The starting design was a nanobody set against a YdhG-like domain-containing protein, with its CDR3 loop making most of the contacts.

Target sequence: MELAGIQSGLQAILKAHVPPLRIRMHDASVMEFCGAKAALKGEGSAGGYYFASIVPKSKEVRLYFFPMDTHGQEFQRISASLRNCLKGKSCFRFKKWDAKLEKDIKAMVGKGVKLYQKANLI

Starting nanobody: QVQLVESGGGLVQAGDSLRLACAASGITFSKYFMGWFRQAPGKEREYIARIDRSGSYTYYADSVKGRYTISRDNAKNTAYLQMNSLKPEDTANYYCAANLVMRINDPNNDDNYWGQGTQVTVSS

Here is the predicted structure of the unmutated complex.
Amino acid sequence: MELAGIQSGLQAILKAHVPPLRIRMHDASVMEFCGAKAALKGEGSAGGYYFASIVPKSKEVRLYFFPMDTHGQEFQRISASLRNCLKGKSCFRFKKWDAKLEKDIKAMVGKGVKLYQKANLI
Amino acid sequence: QVQLVESGGGLVQAGDSLRLACAASGITFSKYFMGWFRQAPGKEREYIARIDRSGSYTYYADSVKGRYTISRDNAKNTAYLQMNSLKPEDTANYYCAANLVMRINDPNNDDNYWGQGTQVTVSS
Repeated sequence: MELAGIQSGLQAILKAHVPPLRIRMHDASVMEFCGAKAALKGEGSAGGYYFASIVPKSKEVRLYFFPMDTHGQEFQRISASLRNCLKGKSCFRFKKWDAKLEKDIKAMVGKGVKLYQKANLI
Repeated sequence: QVQLVESGGGLVQAGDSLRLACAASGITFSKYFMGWFRQAPGKEREYIARIDRSGSYTYYADSVKGRYTISRDNAKNTAYLQMNSLKPEDTANYYCAANLVMRINDPNNDDNYWGQGTQVTVSS
């Protein structure tokens, strides 16, 4: 129940940005978002520049958020609670969900979309 | 249980070619990005190639670009690495990897599945 709520919350946050994103793949294992543009540079796949993936696991839900890798300096001021979920370059791991965390993720994702639009990636 | 099994390694001369294979089981292969890494003695594991789920898009590290070709056969659940114009500096243990997300290039990513490796040795 709690993990399904986390997954649904992340999906809603990312879906709010379709467009300029699109869902490239969606099944029980992954929901993947990329730019709606067909033109590719760098880490693009299947006609769109990679943005994020939501990957449910047995004890957590993972958000791979590529702007954290490509534009990491722009995210130095994310909240401590959100930063504590970050493992590695761009994978956030969520075991809990509350209104503050949801708000912080919304802000982070929205900033990522704006950065990628400014760079003409999406 | 997910298994990735590399094969095709061996001892060859500089200038030779080799084809590595990575046979996958325990996953829906067509949903996964496949990649190849190598690790030379005393060095960190190097990301060298990636192929997307459909086989339409590839990536190569500069060190192998133009000499190596990654491919896949989703019907056989197998990825391949064609290695041409081999040099002594290509000597390494070669590992295949699989990941649902494009972040396969991070060898410390918990979501990567790994094979056990196959040794390639290139003598002068």

Every structure and binding effect described here was predicted by computation, not measured. Numbering is sequential along each chain and follows no antibody scheme.

In CDR3, Val101, Arg103, Asn109 and Asp111 gathered around target Tyr64, and Met102 lay against target Glu43 and Tyr50. Charges paired up too: binder Asp111 with target Lys57 and Arg62, binder Asp110 with target Lys87 and Arg93, and binder Arg103 with target Asp69. From CDR1 and CDR2, Lys31, Arg50 and Arg53 reached target Asp27, Glu43 and Glu32, respectively. Each trial edited the best design so far, called the incumbent.

Benchmarked against the starting design, the Y57L/L100S/D106F variant ranked far lower for predicted binding. Binder Tyr57 had rested on target Ser45 and Ala46, and Leu100 on target Ser29, while Asp106 had grazed target Lys89. The variant could not be placed reliably, and no single edit could be blamed.

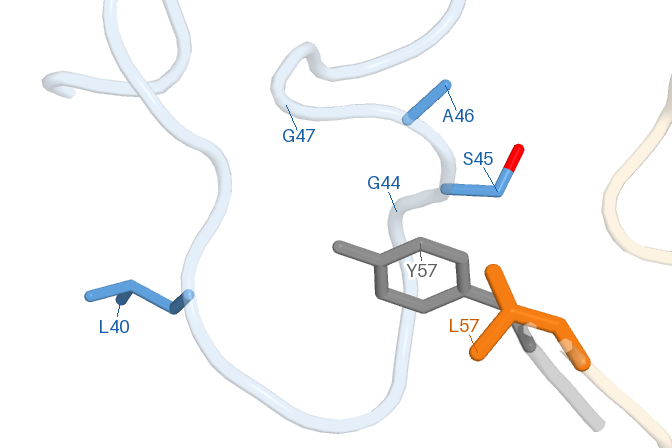
Y57L near target Ser45, Ala46 and Gly47, with the old side chain gray, the new one orange and target residues blue. The close-ups each come from a single predicted structure, whose polar contacts are dashed; the text follows the consensus of the predictions, so the two can differ.

The R103N variant's engagement with the target likely remained steady. Asparagine gave up arginine's salt bridge to target Asp69 and its packing on target Tyr50 and Phe66, but stayed against target Tyr64 and hydrogen-bonded to target Ser90. The nanobody shifted, letting its Arg50 take over the Phe66 and Asp69 contacts, which may have compensated.

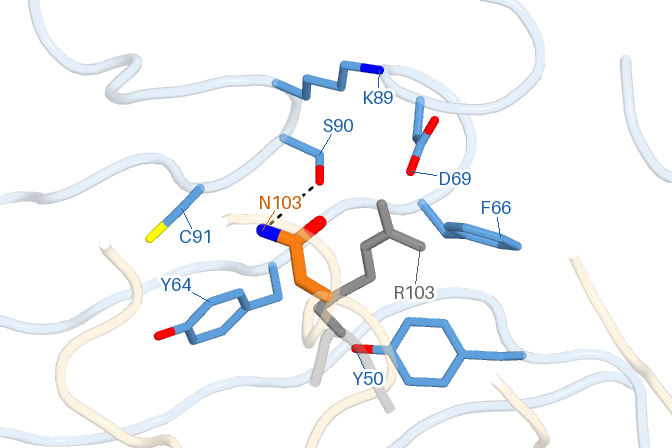
R103N among target Tyr50, Tyr64, Phe66, Asp69 and Ser90.

Next came F33Y/R103G/D111E, and predicted binding held. Binder Tyr33 gained a hydrogen bond to target Glu32, Gly103 made no lasting contact, and Glu111 kept the aspartate's partners, while the pose shifted. A gain may have offset a loss, but the edits were not separated, and the starting design remained the incumbent.

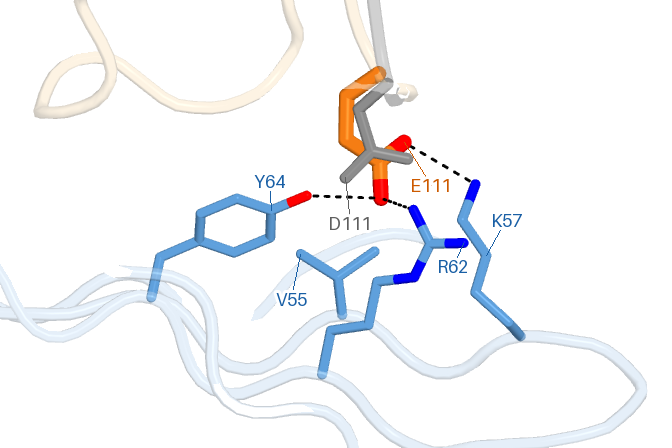
D111E beside target Lys57, Arg62 and Tyr64.

For R53L/V101T/D111K, the computed verdict on binding was unfavorable, and no dependable pose emerged. The edits removed the arginine paired with target Glu32, made the valine against target Ser53 and Tyr64 more polar, and reversed the charge facing target Lys57 and Arg62. Repulsion was a plausible cause, though any of the three could have contributed.

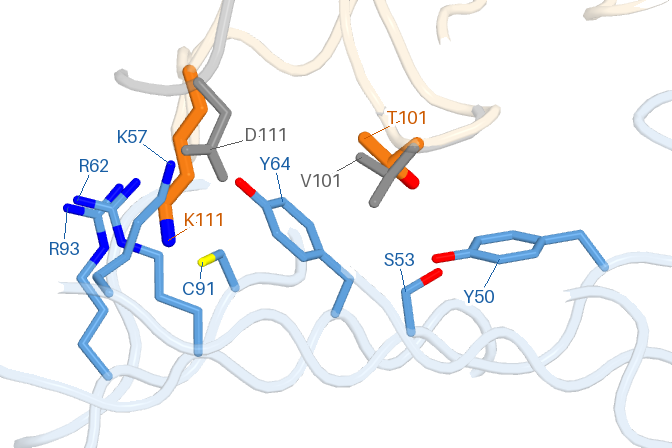
V101T/D111K laid onto the earlier design's pose, near target Ser53, Lys57, Arg62 and Tyr64.

Compared with the incumbent, M102F/R103Y/N105R ranked higher for predicted binding. Binder Phe102 kept methionine's contacts with target Glu43 and Tyr50. Binder Tyr103 nestled against target Tyr50, Tyr64, Phe66 and Ser90 and hydrogen-bonded to target Asp69, without putting a positive charge near target Lys89. Binder Arg105, replacing an asparagine with no stable contact, bridged target Glu43 and Asp69 and leaned on target Phe66. Rings and a cation seemed well matched to this aromatic, acid-edged patch, and all three edits were carried forward.

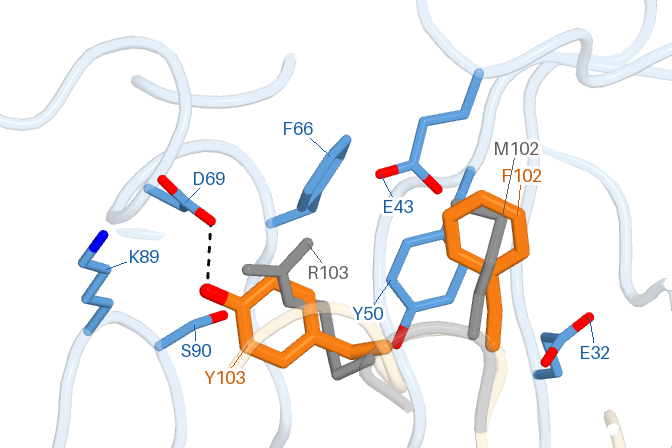
M102F/R103Y among target Glu43, Tyr50, Phe66 and Asp69.

With R53F/L100M/D111E, engagement likely faded. Binder Phe53 still touched target Met25 but lost the salt bridge to target Glu32, and Met100 only brushed the surface where leucine had sat against target Ser29 and Val30. Since binder Glu111 preserved the aspartate's interactions, the other two edits were the likelier causes.

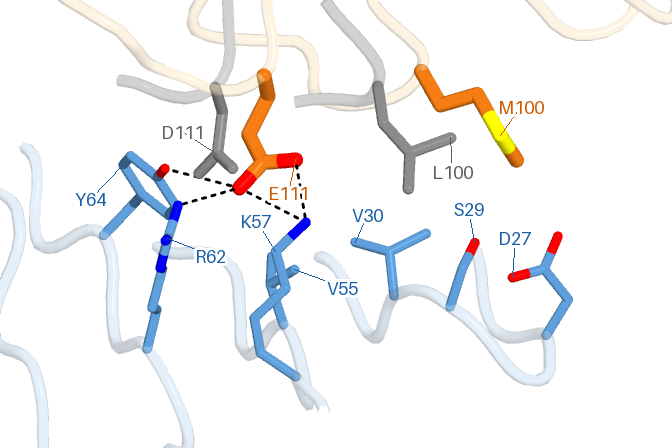
L100M/D111E with target Ser29, Val30, Lys57, Arg62 and Tyr64.

The following trial was Y59N, in CDR2, and modelled binding held. Tyrosine had lain against target Glu43, whereas asparagine found no regular partner, and several contacts elsewhere rearranged. The ring's contact appeared dispensable, but the incumbent kept Tyr59.

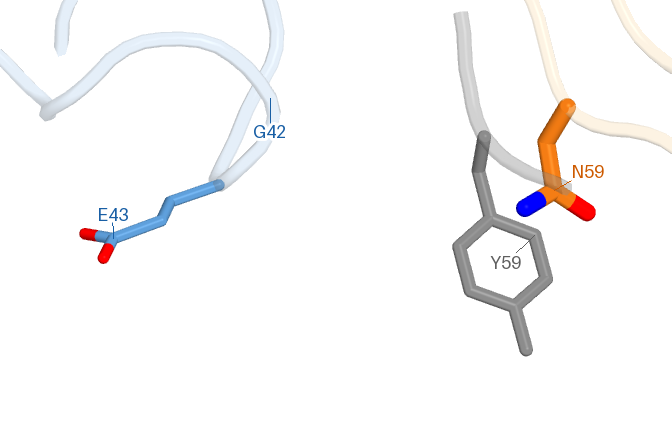
Y59N near target Gly42 and Glu43.

For F102L, the predicted verdict was unfavorable. Leucine retained the contacts with target Glu43 and Tyr50 and even added target Phe66, so the contacts alone did not explain the decline. A flat ring may fit this aromatic surface better than a branched chain.

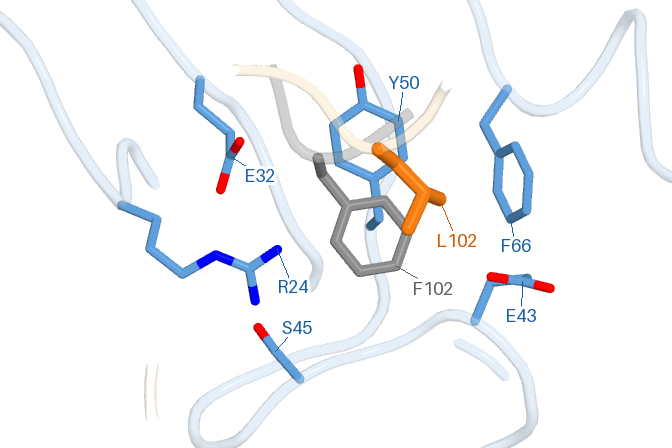
F102L beside target Glu43, Tyr50 and Phe66.

Set against the incumbent, R105Y ranked about equally for computed binding. Tyrosine lost the salt bridges to target Glu43 and Asp69, yet still covered target Phe66 and hydrogen-bonded to Asp69. This suggested that reach and a hydrogen-bond donor could stand in for charge. The incumbent retained Arg105.

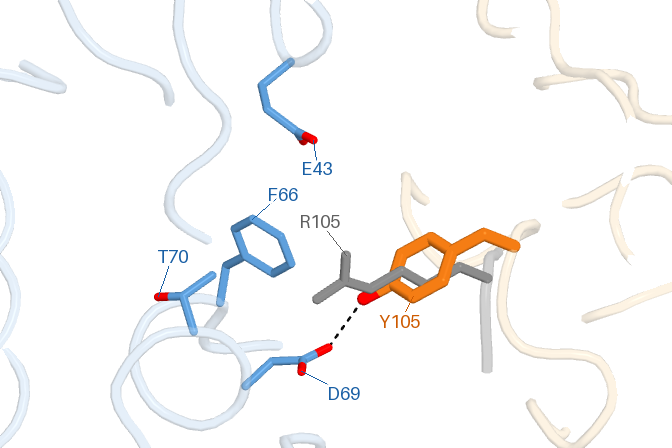
R105Y near target Glu43, Phe66 and Asp69.

The D111M variant's engagement likely faded sharply, and its placement became uncertain. The binder's aspartate had paired with target Lys57 and Arg62 and hydrogen-bonded to target Tyr64. Uncharged methionine cannot replace a carboxylate in such a network, so this lone edit pointed to position 111 as an anchor.

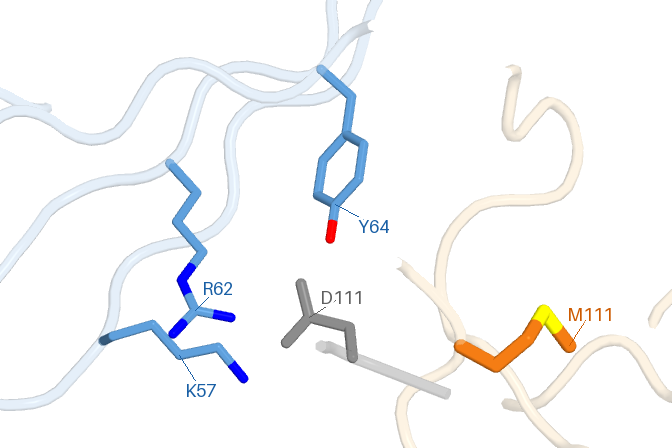
D111M laid onto the earlier design's pose, beside target Lys57, Arg62 and Tyr64.

Then came R105N, a return to the starting residue, and predicted binding worsened. Asparagine kept none of arginine's contacts with target Glu43, Phe66 and Asp69. Because binder Phe102 and Tyr103 were still present, the reversal indicated that Arg105 made its own contribution to the earlier triple edit.

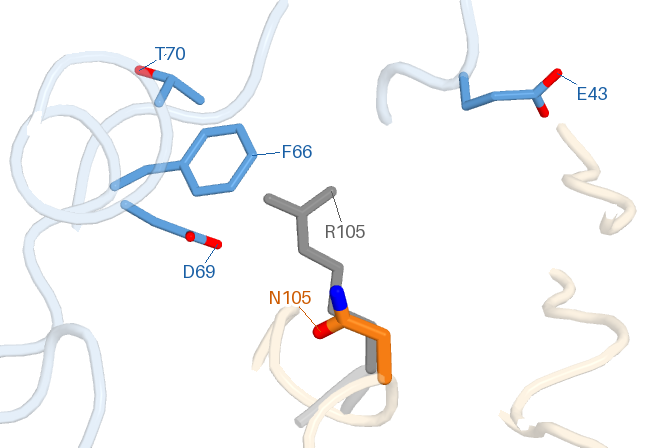
R105N with target Glu43, Phe66 and Asp69.

For R105S, the modelled verdict was unfavorable. Serine made no persistent contact, and the salt bridges from this position to target Glu43 and Asp69 disappeared. It carries a hydroxyl, as the tolerated tyrosine did, but was probably too short to deliver it.

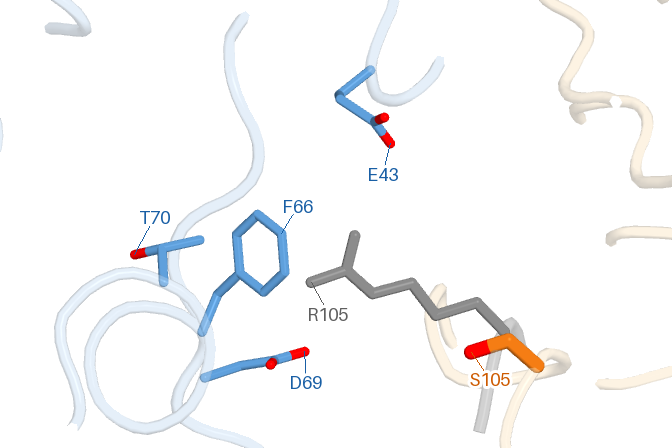
R105S with target Glu43, Phe66, Asp69 and Thr70.

Benchmarked against the incumbent, D110Q ranked far higher for predicted binding and was carried forward. A salt bridge to target Arg93 became a hydrogen bond, while binder Arg50, Tyr57 and Phe102 gained contacts along the target loop from Gly44 to Gly47. The local exchange hardly explained so large a gain. A neutral amide may have cost less to strip of water, or let the nanobody settle better against that loop.

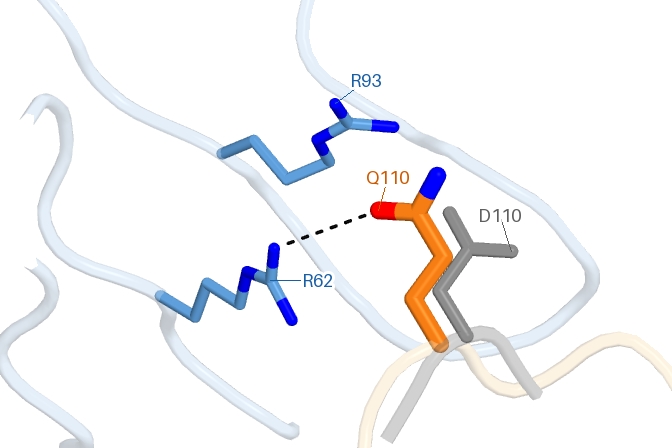
D110Q beside target Arg62 and Arg93.

With F33Y, in CDR1, engagement likely intensified. Phenylalanine had only skimmed target Glu32, whereas tyrosine pressed against it and formed a hydrogen bond. The added hydroxyl, a good donor for a carboxylate, probably accounted for the gain, which had not been apparent when this edit came bundled with others. This variant became the incumbent.

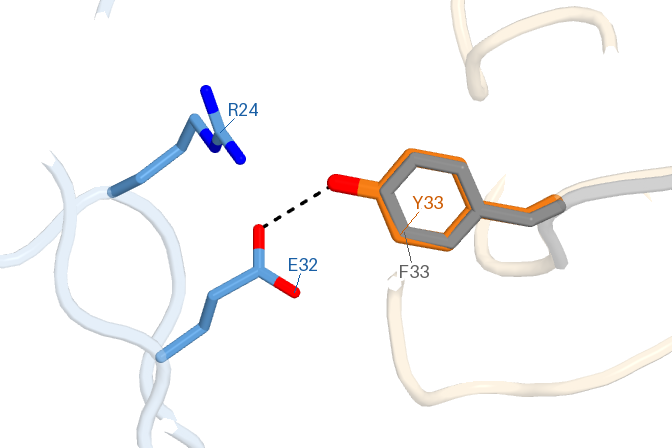
F33Y near target Arg24 and Glu32.

The next trial combined Y57F/Y59H/V101R, and computed binding worsened greatly, leaving no trustworthy pose. Binder Tyr57 had rested on target Ala46 and Gly47, Tyr59 on target Glu43, and Val101 on target Ser53 and Tyr64. A long, charged arginine may not have fitted the valine's place, although the trial did not isolate it.

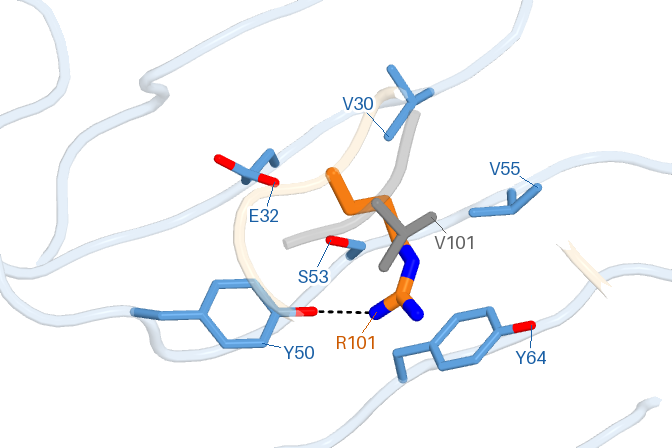
V101R among target Glu32, Tyr50, Ser53 and Tyr64.

For D111Y, the predicted verdict was strongly unfavorable. Tyrosine lost the links to target Lys57, Arg62 and Tyr64 and formed no stable replacements. Binder Tyr103 and Asn109 also lost interactions with target Tyr64, and binder Arg105 its bridge to target Asp69, suggesting that the acid helped seat much of CDR3.

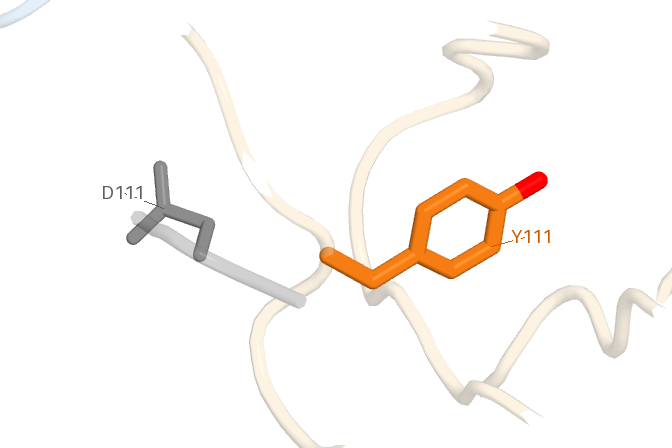
D111Y, with the old binder laid onto the new pose.

Against the incumbent, R105P ranked far lower for predicted binding. Proline forfeited the bridges to target Glu43 and Asp69, and the backbone hydrogen bond between binder Phe102 and target Glu32 vanished, as did hydrogen bonds from binder Arg50 and Tyr103. Proline restricts the backbone, so a distorted loop could explain a steeper fall than with asparagine or serine.

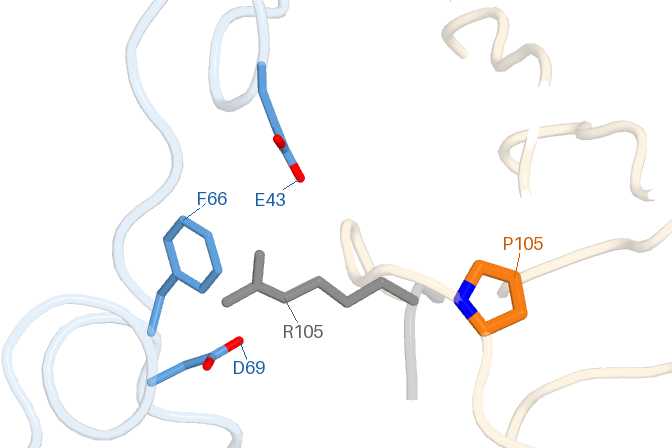
R105P near target Glu43, Phe66 and Asp69.

The best design overall carried F33Y/M102F/R103Y/N105R/D110Q. It ranked far above the start for predicted binding, and its interface was modelled with confidence.

Final nanobody: QVQLVESGGGLVQAGDSLRLACAASGITFSKYYMGWFRQAPGKEREYIARIDRSGSYTYYADSVKGRYTISRDNAKNTAYLQMNSLKPEDTANYYCAANLVFYIRDPNNQDNYWGQGTQVTVSS

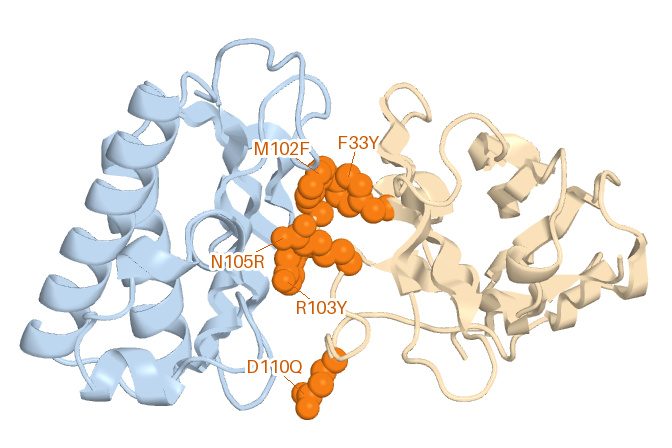
The final complex, with the target pale blue, the binder pale orange and the side chains that differ from the start as orange spheres.

The predictions favored a binder whose CDR3 covered target Tyr50, Tyr64 and Phe66 and met the charges around them. Binder position 111 called for an acid facing target Lys57 and Arg62: aspartate served, and glutamate kept the contacts but was never tried alone. Phenylalanine was preferred to leucine at 102, with tyrosine at 103 as part of a favorable combination. Position 105 needed a long side chain that reached target Phe66 and Asp69, either arginine or tyrosine. Neutral glutamine was much preferred to aspartate at 110, and tyrosine at 33 supplied a hydrogen bond to target Glu32.

The predictions argued against removing the acid at binder position 111 and against short side chains or proline at 105. Keeping binder Arg53, Tyr57, Leu100 and Val101 also looked prudent, though that evidence came only from combined edits.